The target is an ATP-binding protein from Alcaligenaceae.

Target sequence: MPDSHDTLALPADLGAIPLALQWIEDLAERLGWPPRVTFGLTLSLDEALTNVVTYAFDPPGPGTPAITVSCQADDTRVKIELRDNGRPYDPTAGNPPSLVACLDEAQVGGHGVRLMRHYLDTLDYQHQDGWNCLTLVMTIA

Starting minibinder sequence: MEKLEEIIAEILKKYELTERPKRQEDDDNYYFRFALKGGRSLYLEFDKETEEAFFYLSIYYGDNR

Predicted starting complex, target first:
């Protein structure tokens, strides 16, 4: 499978979430990702982007808020990079979100970061030159 | 799979959904993402052998602890 690269600019608000999820699902279909890779990356991007839109721009910074998501993929792995120009915020050190067990099943404890690390081979955060960059990688078997 | 169908039916009822999400699967699991009202998603991974279900509900605003 040849290498692919795609980038999407997102609004810096909750409208970014459905756009990003549609974008990654379209990529998964076009590139034929295994279902576990699609599921893990979609869930991880959902959580990561929710953190950005919730925290990165409150309080507002001096510039126009910008969020981008990009994908590089080949036969062996998929790499997603989520970038924003908000205040430094490392989601890998954040508070645990509540997990909700459906329909009175036993409560499933866990954190969004722990859940992402369950699926992802790499979860890495860096802040450089005014940009947060979160890197998500899954291996294609 | 009677247990999986019961779980899906309960999710559809609880969140007042009229359509099932697309089922994805590999050798080990079924995977679902339920798009909920308000822009949240409920993620379900179901193990075909053990019949264990894992759920994750995406959370916005003030739900962090």
């Amino acid at each position: 499978m040849p290498d692919s690269h795609d980038t999407l600019a997102l609004p810096a608000d909750l409208g970014a979430i459905p756009l990003a999820l549609q974008w990654i699902e379209d990529l998964a279909e076009r590139l034929g990702w295994p279902p576990r890779v699609t599921f893990g990356l979609t869930l991880s991007l959902d959580e990561a982007l929710t953190n950005v839109v919730t925290y990165a721009f409150d309080p507002p910074g001096p510039g126009t808020p910008a969020i981008t998501v990009s994908c590089q993929a080949d036969d062996t792995r998929v790499k997603i990079e989520l970038r924003d120009n908000g205040r430094p915020y490392d989601p890998t050190a954040g508070n645990p979100p509540s997990l909700v067990a459906c329909l009175d099943e036993a409560q499933v404890g866990g954190h969004g970061v722990r859940l992402m690390r369950h699926y992802l081979d790499t979860l890495d955060y860096q802040h450089q030159d005014g940009w947060n960059c979160l890197t998500l990688v899954m291996t294609i078997a | 799979m009677e247990k999986l169908e019961e779980i899906i039916a309960e999710i559809l009822k609880k969140y007042e959904l009229t359509e099932r999400p697309k089922r994805q699967e590999d050798d080990d699991n079924y995977y679902f993402r339920f798009a909920l009202k308000g822009g949240r998603s409920l993620y379900l991974e179901f193990d075909k052998e053990t019949e264990e279900a894992f759920f994750y509900l995406s959370i916005y605003y003030g739900d962090n602890r």

All structures and outcomes described here are computational predictions, and none has been measured in the laboratory.

## Trial 1: Phe54Leu and Phe55Ile

Two neighbors on the binder's fourth strand lose their rings through Phe54Leu and Phe55Ile. Beforehand, Phe54 lies against target Leu99 and Leu115, and Phe55 against target Cys102. The design ranks better and becomes the baseline for further edits. Leu54 keeps target Leu115, and Ile55 meets target Leu103 and Ala106, while binder Glu10 leaves Leu103. Branched aliphatic chains plausibly suit this nonpolar surface, although either edit could be responsible.

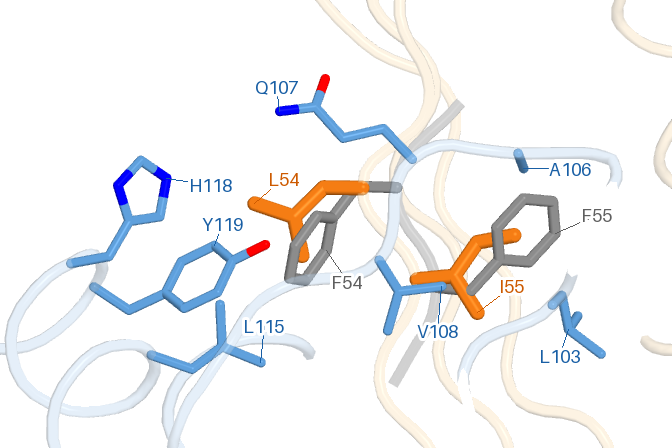
Phe55Ile and Phe54Leu near target Leu103, Ala106 and Leu115, with old side chains in gray, new ones in orange and target residues in blue. Each close-up shows one of several predicted models, with close polar atoms joined by dashes; a bond that most other predictions lack is treated as absent in the text.

## Trial 2: Gly39Phe and Ile59Lys

Gly39Phe and Ile59Lys alter binder loops, where Gly39 has no stable partner and Ile59 rests on target Thr50. By the score the result is superior, and both edits are carried forward. The binder's new Phe39 covers target Leu14 and Pro18, while Lys59 only grazes Thr50. The added hydrophobic contact is a likely explanation, though it is not tested alone.

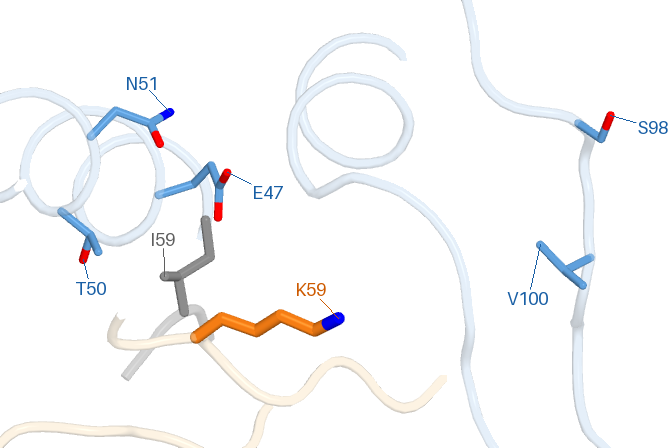
Ile59Lys beside target Glu47, Thr50 and Asn51.

## Trial 3: Tyr43Ile, Leu54Lys and Lys59Arg

Tyr43Ile replaces a ring that contacts target Phe39, Thr42, Leu43 and Asp46 and hydrogen-bonds to the last. Leu54Lys and Lys59Arg change residues touching target Leu115 and, lightly, Thr50. This design ranks far worse, so the baseline stands. The binder cannot be placed reliably on the target, which leaves no contacts to interpret, but losing so well connected a ring is a plausible cause.

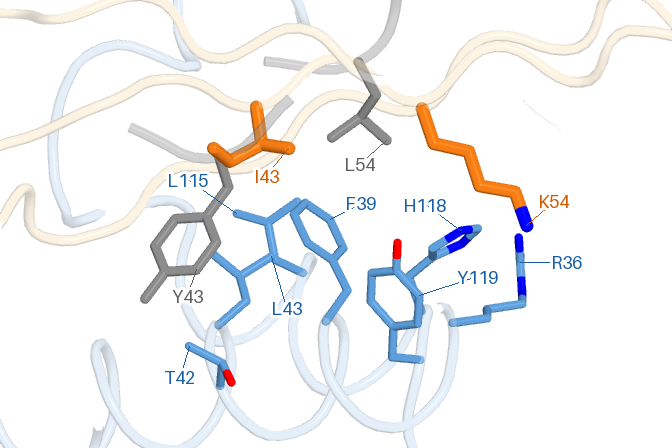
Tyr43Ile and Leu54Lys with target Phe39, Thr42, Leu43 and Leu115.

## Trial 4: Phe32Leu and Tyr43Phe

Tyr43Phe removes the hydroxyl that bonds to target Asp46, and Phe32Leu shrinks a residue at the edge of target Phe39. The ranking is essentially unchanged, and neither edit is kept. Although the binder shifts, Phe43 retains the tyrosine's packing partners and Leu32 stays peripheral. The ring appears to matter more than its hydrogen bond.

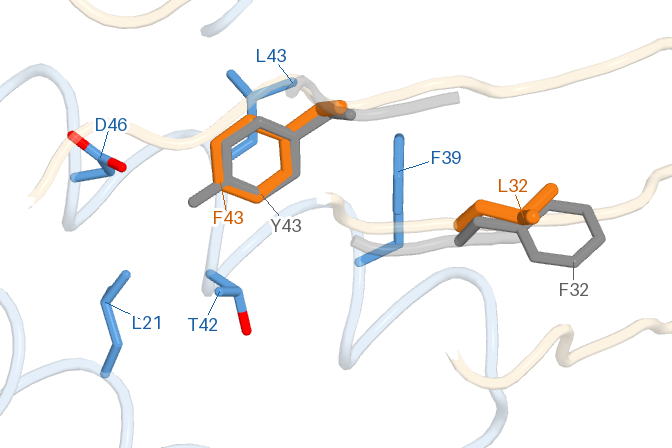
Tyr43Phe and Phe32Leu near target Phe39, Thr42, Leu43 and Asp46.

## Trial 5: Leu54Lys, Lys59Arg and Tyr61Lys

Leu54Lys and Lys59Arg return, now with Tyr61Lys. In the baseline, Leu54 contacts target Leu115, Lys59 brushes target Thr50, and Tyr61 lies on target Thr54 and Tyr55. The variant ranks about level and is set aside. Lys54 and Lys61 make only marginal contacts, but Arg59 forms a salt bridge with target Glu47, hydrogen-bonds to Asn51 and touches Gly109, so gains may offset losses. The comparison also points to Tyr43Ile as the main liability in trial 3.

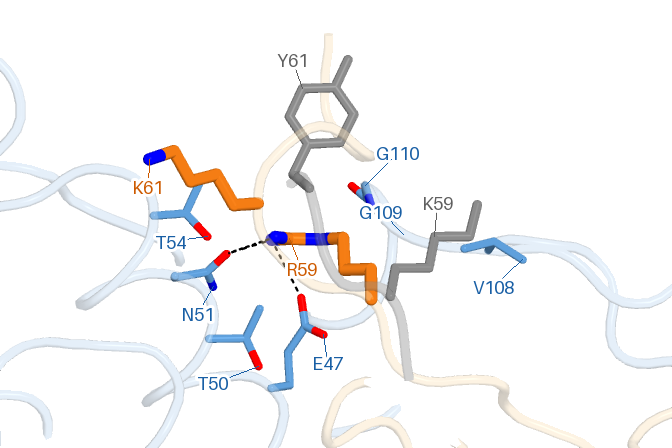
Lys59Arg and Tyr61Lys among target Glu47, Asn51, Thr54 and Gly109.

## Trial 6: Lys3Ile, Tyr43Lys and Glu45Met

This trial combines Lys3Ile, at a position without lasting target contact, with Tyr43Lys and Glu45Met. Tyr43 and Glu45 both lean on target Phe39, and Glu45 also touches and hydrogen-bonds to target Tyr119. The combination is far inferior by the score and is discarded. No dependable binding arrangement emerges. A charged lysine probably suits the ring's largely nonpolar site poorly, though the other edits may contribute.

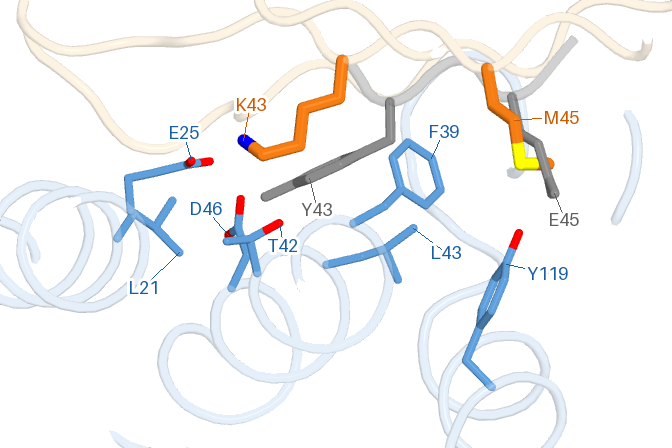
Tyr43Lys and Glu45Met with target Phe39, Leu43, Asp46 and Tyr119.

## Trial 7: Tyr31Trp, Ser41His and Tyr60Ile

The edits are Tyr31Trp, Ser41His and Tyr60Ile. Tyr31 sits against target Pro35, Arg36 and Phe39, Ser41 skims target Leu21 and Asp46, and Tyr60 contacts target Leu14. The design ranks far worse and is dropped. Trp31 keeps the same partners, His41 meets Leu21 and hydrogen-bonds to Asp46, and Ile60 moves to target Val108. Binder Lys59 even gains polar bonds to target Glu47 and Asn51, so the contacts do not readily explain so large a decline.

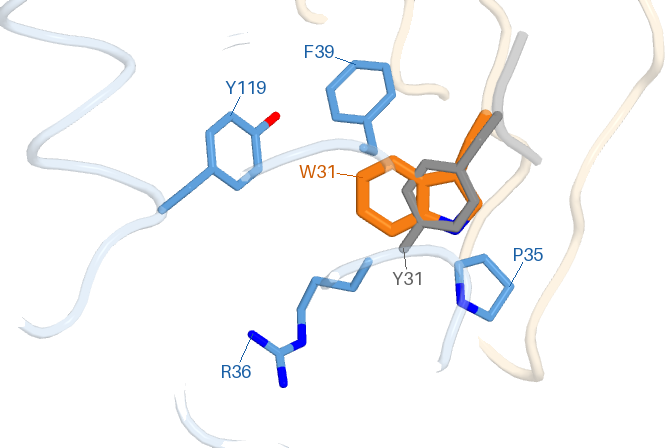
Tyr31Trp against target Pro35, Arg36 and Phe39.

## Trial 8: Tyr43Leu and Ser58Leu

Tyr43Leu replaces the ring spanning target Phe39, Thr42, Leu43 and Asp46, while Ser58Leu enlarges a residue just within reach of Asp46. The baseline is retained, as the pair ranks far worse. Leu43 of the binder holds only target Phe39, and Leu58 settles against target Leu21, Thr42 and Asp46. The binder shifts, its Tyr56 gaining target Asp46 and its Phe39 losing target Leu14 and Pro18. Hydrophobicity alone seems insufficient at position 43, where a flat ring may set the binder's orientation.

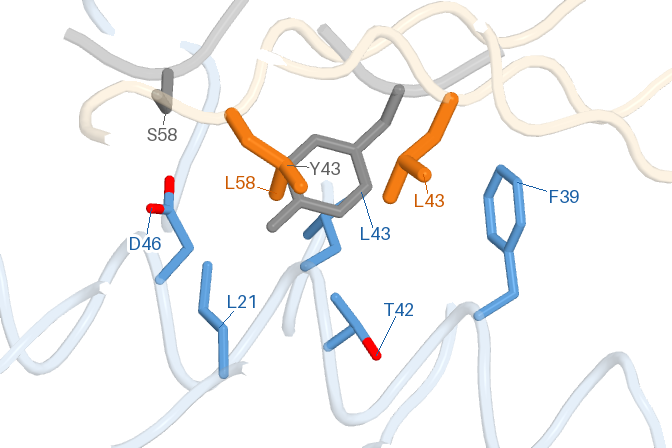
Tyr43Leu and Ser58Leu near target Leu21, Phe39, Thr42 and Asp46.

## Trial 9: Tyr31Trp and Tyr61Ser

Tyr31Trp again enlarges the ring on target Pro35, Arg36 and Phe39, and Tyr61Ser removes the one on target Thr54 and Tyr55. Inferior by the score, the design is not adopted. Trp31 preserves its partners and Ser61 touches target Leu14, while binder Glu45 loses its packing against target Tyr119. Both tryptophan designs fall behind, suggesting that the larger ring fits less well, but neither isolates it.

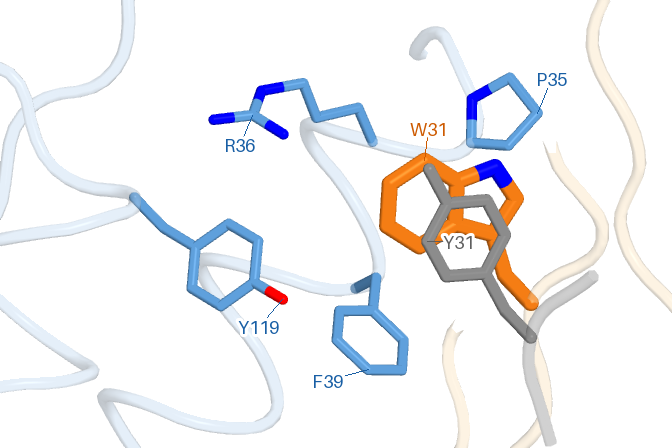
Tyr31Trp with target Pro35, Arg36, Phe39 and Tyr119.

## Trial 10: Arg20Glu, Gln24Met and Ile55Phe

Arg20Glu and Gln24Met accompany the reversion Ile55Phe. Arg20 has no consistent partner, Gln24 grazes target Pro35, and Ile55 contacts target Leu103. This design ranks better and is the new baseline. Glu20 remains unengaged, but Met24 lies against target Thr38 and Phe39. Phe55 spreads across target Ala101, Cys102 and Leu103, and its backbone hydrogen-bonds to that of Val100. Both nonpolar additions may help, and the reversion hints that Phe54Leu was the useful edit in trial 1.

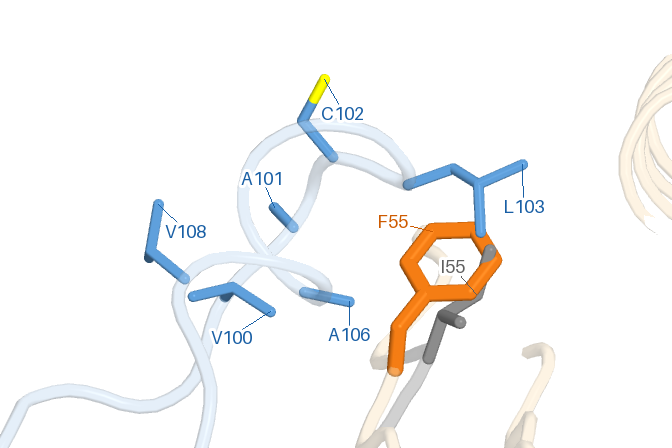
Ile55Phe along target Val100, Ala101, Cys102 and Leu103.

## Trial 11: Glu25Gln and Glu45Asp

Glu25Gln neutralizes a binder residue bordering target Pro35. Glu45Asp shortens one that forms a salt bridge with target Arg36, touches Phe39 and hydrogen-bonds to Tyr119. Little changes in the ranking, and the baseline stays. Gln25 remains marginal, and Asp45 keeps everything except the salt bridge, which therefore seems dispensable.

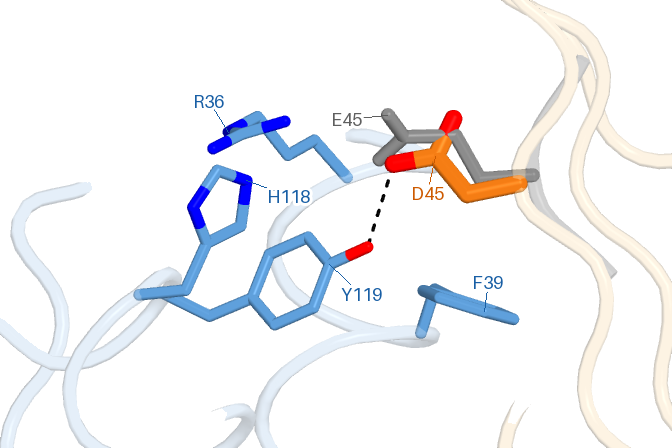
Glu45Asp beside target Arg36, Phe39 and Tyr119.

## Trial 12: Phe39Asp, Leu54Phe and Phe55Ile

Phe39Asp changes the binder residue covering target Leu14 and Pro18. It comes with Leu54Phe, next to target Leu99, and Phe55Ile, along target Val100 to Leu103. Together they rank worse and are rejected. Asp39 retains only Pro18, Phe54 still meets Leu99, and Ile55 loses Ala101 and the backbone bond to Val100. A carboxylate on a nonpolar patch and reduced contact with the target loop could each be costly.

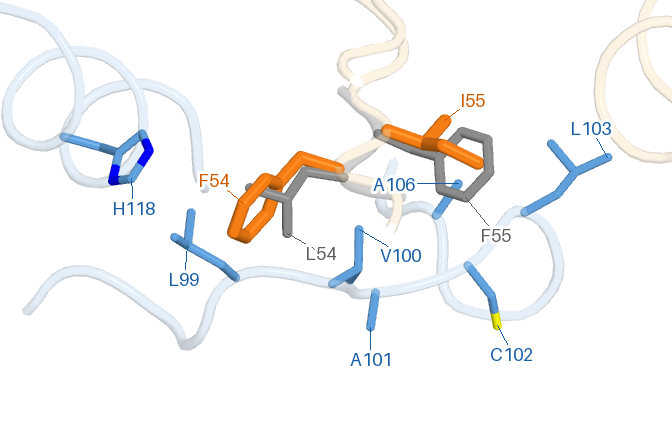
Phe55Ile and Leu54Phe along target Leu99 to Leu103.

## Trial 13: Glu10Asp, Ala53Ser and Lys59Arg

Glu10Asp shortens a residue touching target Leu103 near the like-charged Asp104, and Ala53Ser alters one skimming target Val100 and Ala101. Lys59Arg replaces a lysine that now engages target Glu47, Thr50 and Asn51. The design is comparable by the score and is not kept. Asp10 disengages, Ser53 stays peripheral, and Arg59 preserves the Glu47 salt bridge and Asn51 hydrogen bond, trading Thr50 for a bond to target Tyr55. Either positive side chain apparently serves here.

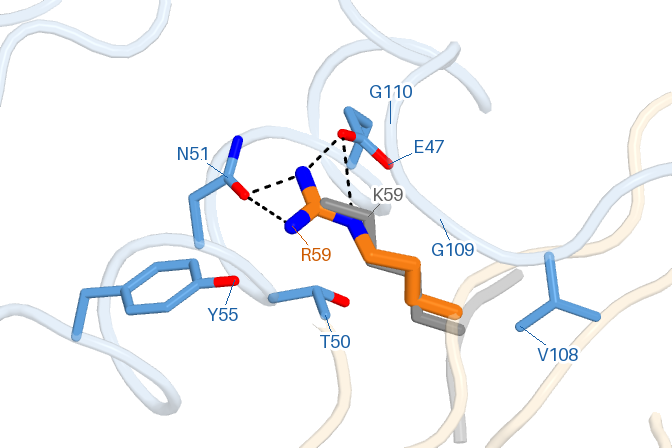
Lys59Arg near target Glu47, Asn51 and Tyr55.

## Trial 14: Ala53Val and Tyr56Met

Ala53Val adds bulk beside target Val100 and Ala101. Tyr56Met replaces a ring that rests on target Leu43 and Leu115 and hydrogen-bonds to Glu47. The result ranks alongside the baseline, which remains in place. Val53 reaches Ala101, and Met56 keeps both leucines without the hydrogen bond, suggesting that nonpolar coverage is the main need at position 56.

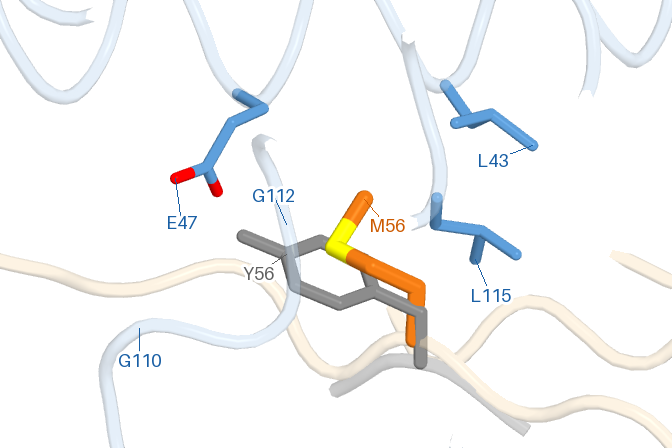
Tyr56Met with target Leu43, Glu47 and Leu115.

## Trial 15: Tyr56Phe and Tyr61Gln

Tyr56Phe deletes the hydroxyl bonded to target Glu47, and Tyr61Gln replaces a ring now contacting target Leu14, Thr50 and Thr54. No clear difference in rank results, and the edits are left behind. Phe56 nestles among target Leu43, Glu47, His111, Gly112 and Leu115, while Gln61 only brushes Thr54. The hydroxyl again looks optional, although broader packing could mask a loss at position 61.

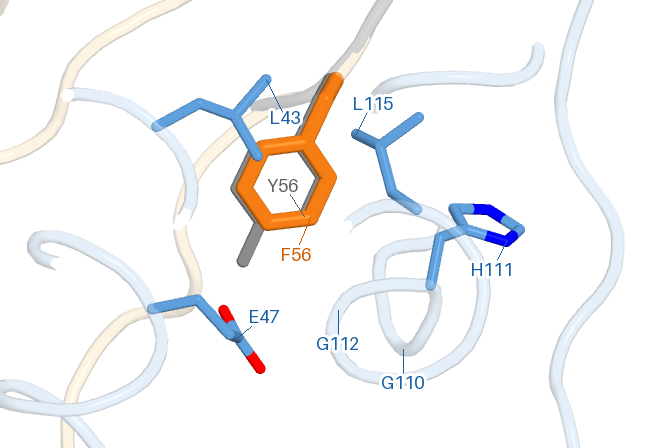
Tyr56Phe among target Leu43, Glu47, His111, Gly112 and Leu115.

## Trial 16: Tyr43Phe and Leu44Phe

Tyr43Phe, at the ring bonded to target Asp46, is paired with Leu44Phe, at the fringe of target Phe39. The design ranks about the same and does not displace the baseline. Phe43 still contacts target Phe39, Thr42, Leu43 and Asp46, and Phe44 remains marginal. As in trial 4, an aromatic ring seems sufficient.

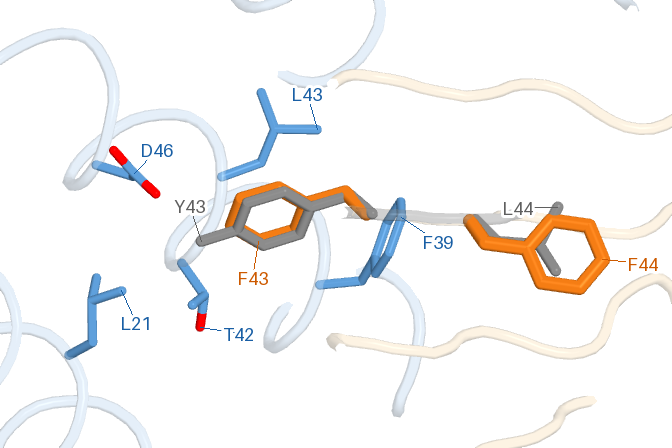
Tyr43Phe and Leu44Phe beside target Phe39, Thr42, Leu43 and Asp46.

## Trial 17: Arg33Asp and Phe55Val

Arg33Asp reverses the charge of a residue that touches target Leu21 and pairs with target Glu25. Phe55Val shrinks the residue lying along target Val100 to Leu103. By the score this design is inferior, and it is abandoned. Asp33 merely grazes target Thr42, and Val55 keeps only Leu103, without the backbone bond. Although binder Lys22 takes over the salt bridge, an acid near target Glu25, diminished loop contact, or both may explain the decline.

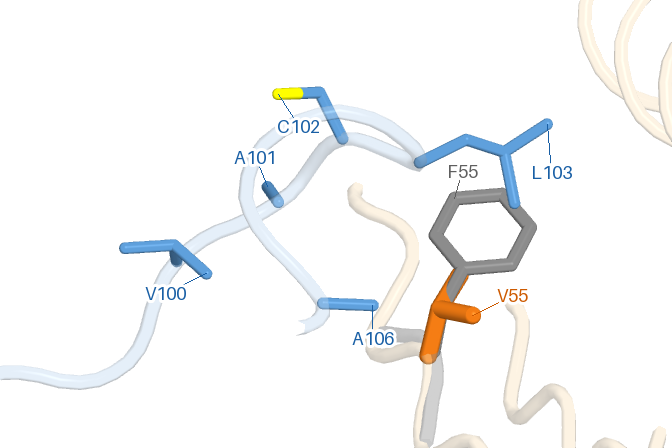
Phe55Val near target Val100, Ala101, Cys102 and Leu103.

## Trial 18: Tyr15Arg and Glu25Asn

Tyr15Arg and Glu25Asn change binder residues in faint contact with the target, the former at Leu103 and Gln107 and the latter at Pro35. The ranking hardly moves, and neither edit is retained. Arg15 finds no stable partner and Asn25 stays near Pro35. Small contact gains and losses elsewhere may cancel out.

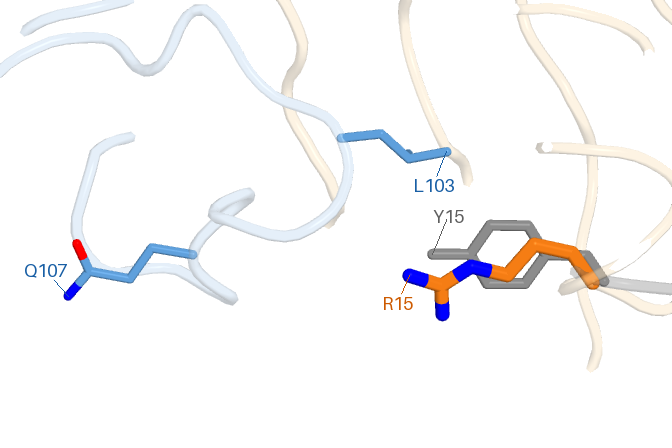
Tyr15Arg beside target Leu103 and Gln107.

## What the predictions favor

The best design overall comes from trial 10. It carries Arg20Glu, Gln24Met, Gly39Phe, Phe54Leu and Ile59Lys, ranks far better than the start, and has a confidently predicted interface.

Final sequence: MEKLEEIIAEILKKYELTEEPKRMEDDDNYYFRFALKGFRSLYLEFDKETEEALFYLSKYYGDNR

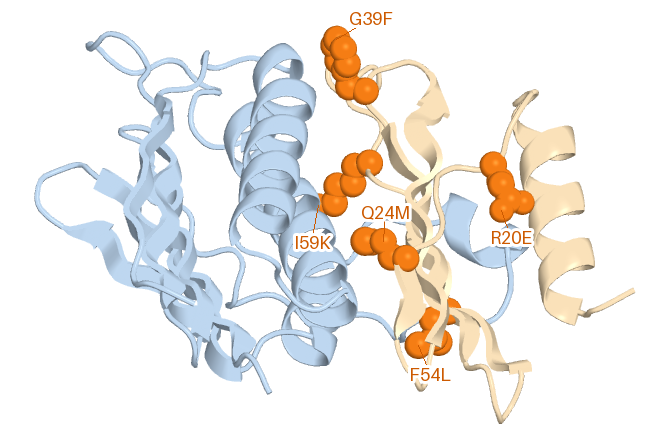
The final complex, with the target in pale blue, the binder in pale orange and side chains that differ from the start as orange spheres.

The predictions most clearly favor tyrosine or phenylalanine at binder position 43, against target Phe39, Thr42, Leu43 and Asp46. Every design with isoleucine, leucine or lysine there ranks far worse.

Other preferences are more tentative because the edits come in groups. The predictions favor broad nonpolar coverage: binder Tyr31 and Met24 around target Phe39, binder Phe39 on target Leu14 and Pro18, and binder Leu54 and Phe55 along target Leu99 to Leu103. Position 56 accepts tyrosine, phenylalanine or methionine against target Leu43 and Leu115. Positive side chains complement the target's acids, with binder Arg33 facing Glu25 and lysine or arginine at position 59 facing Glu47.

The hydroxyls at binder positions 43 and 56 and the salt bridge from position 45 appear to add little to predicted binding. The choices to avoid are loss of the ring at 43 and, less certainly, tryptophan at 31, aspartate at 33 or 39, and smaller branched residues in place of Phe55.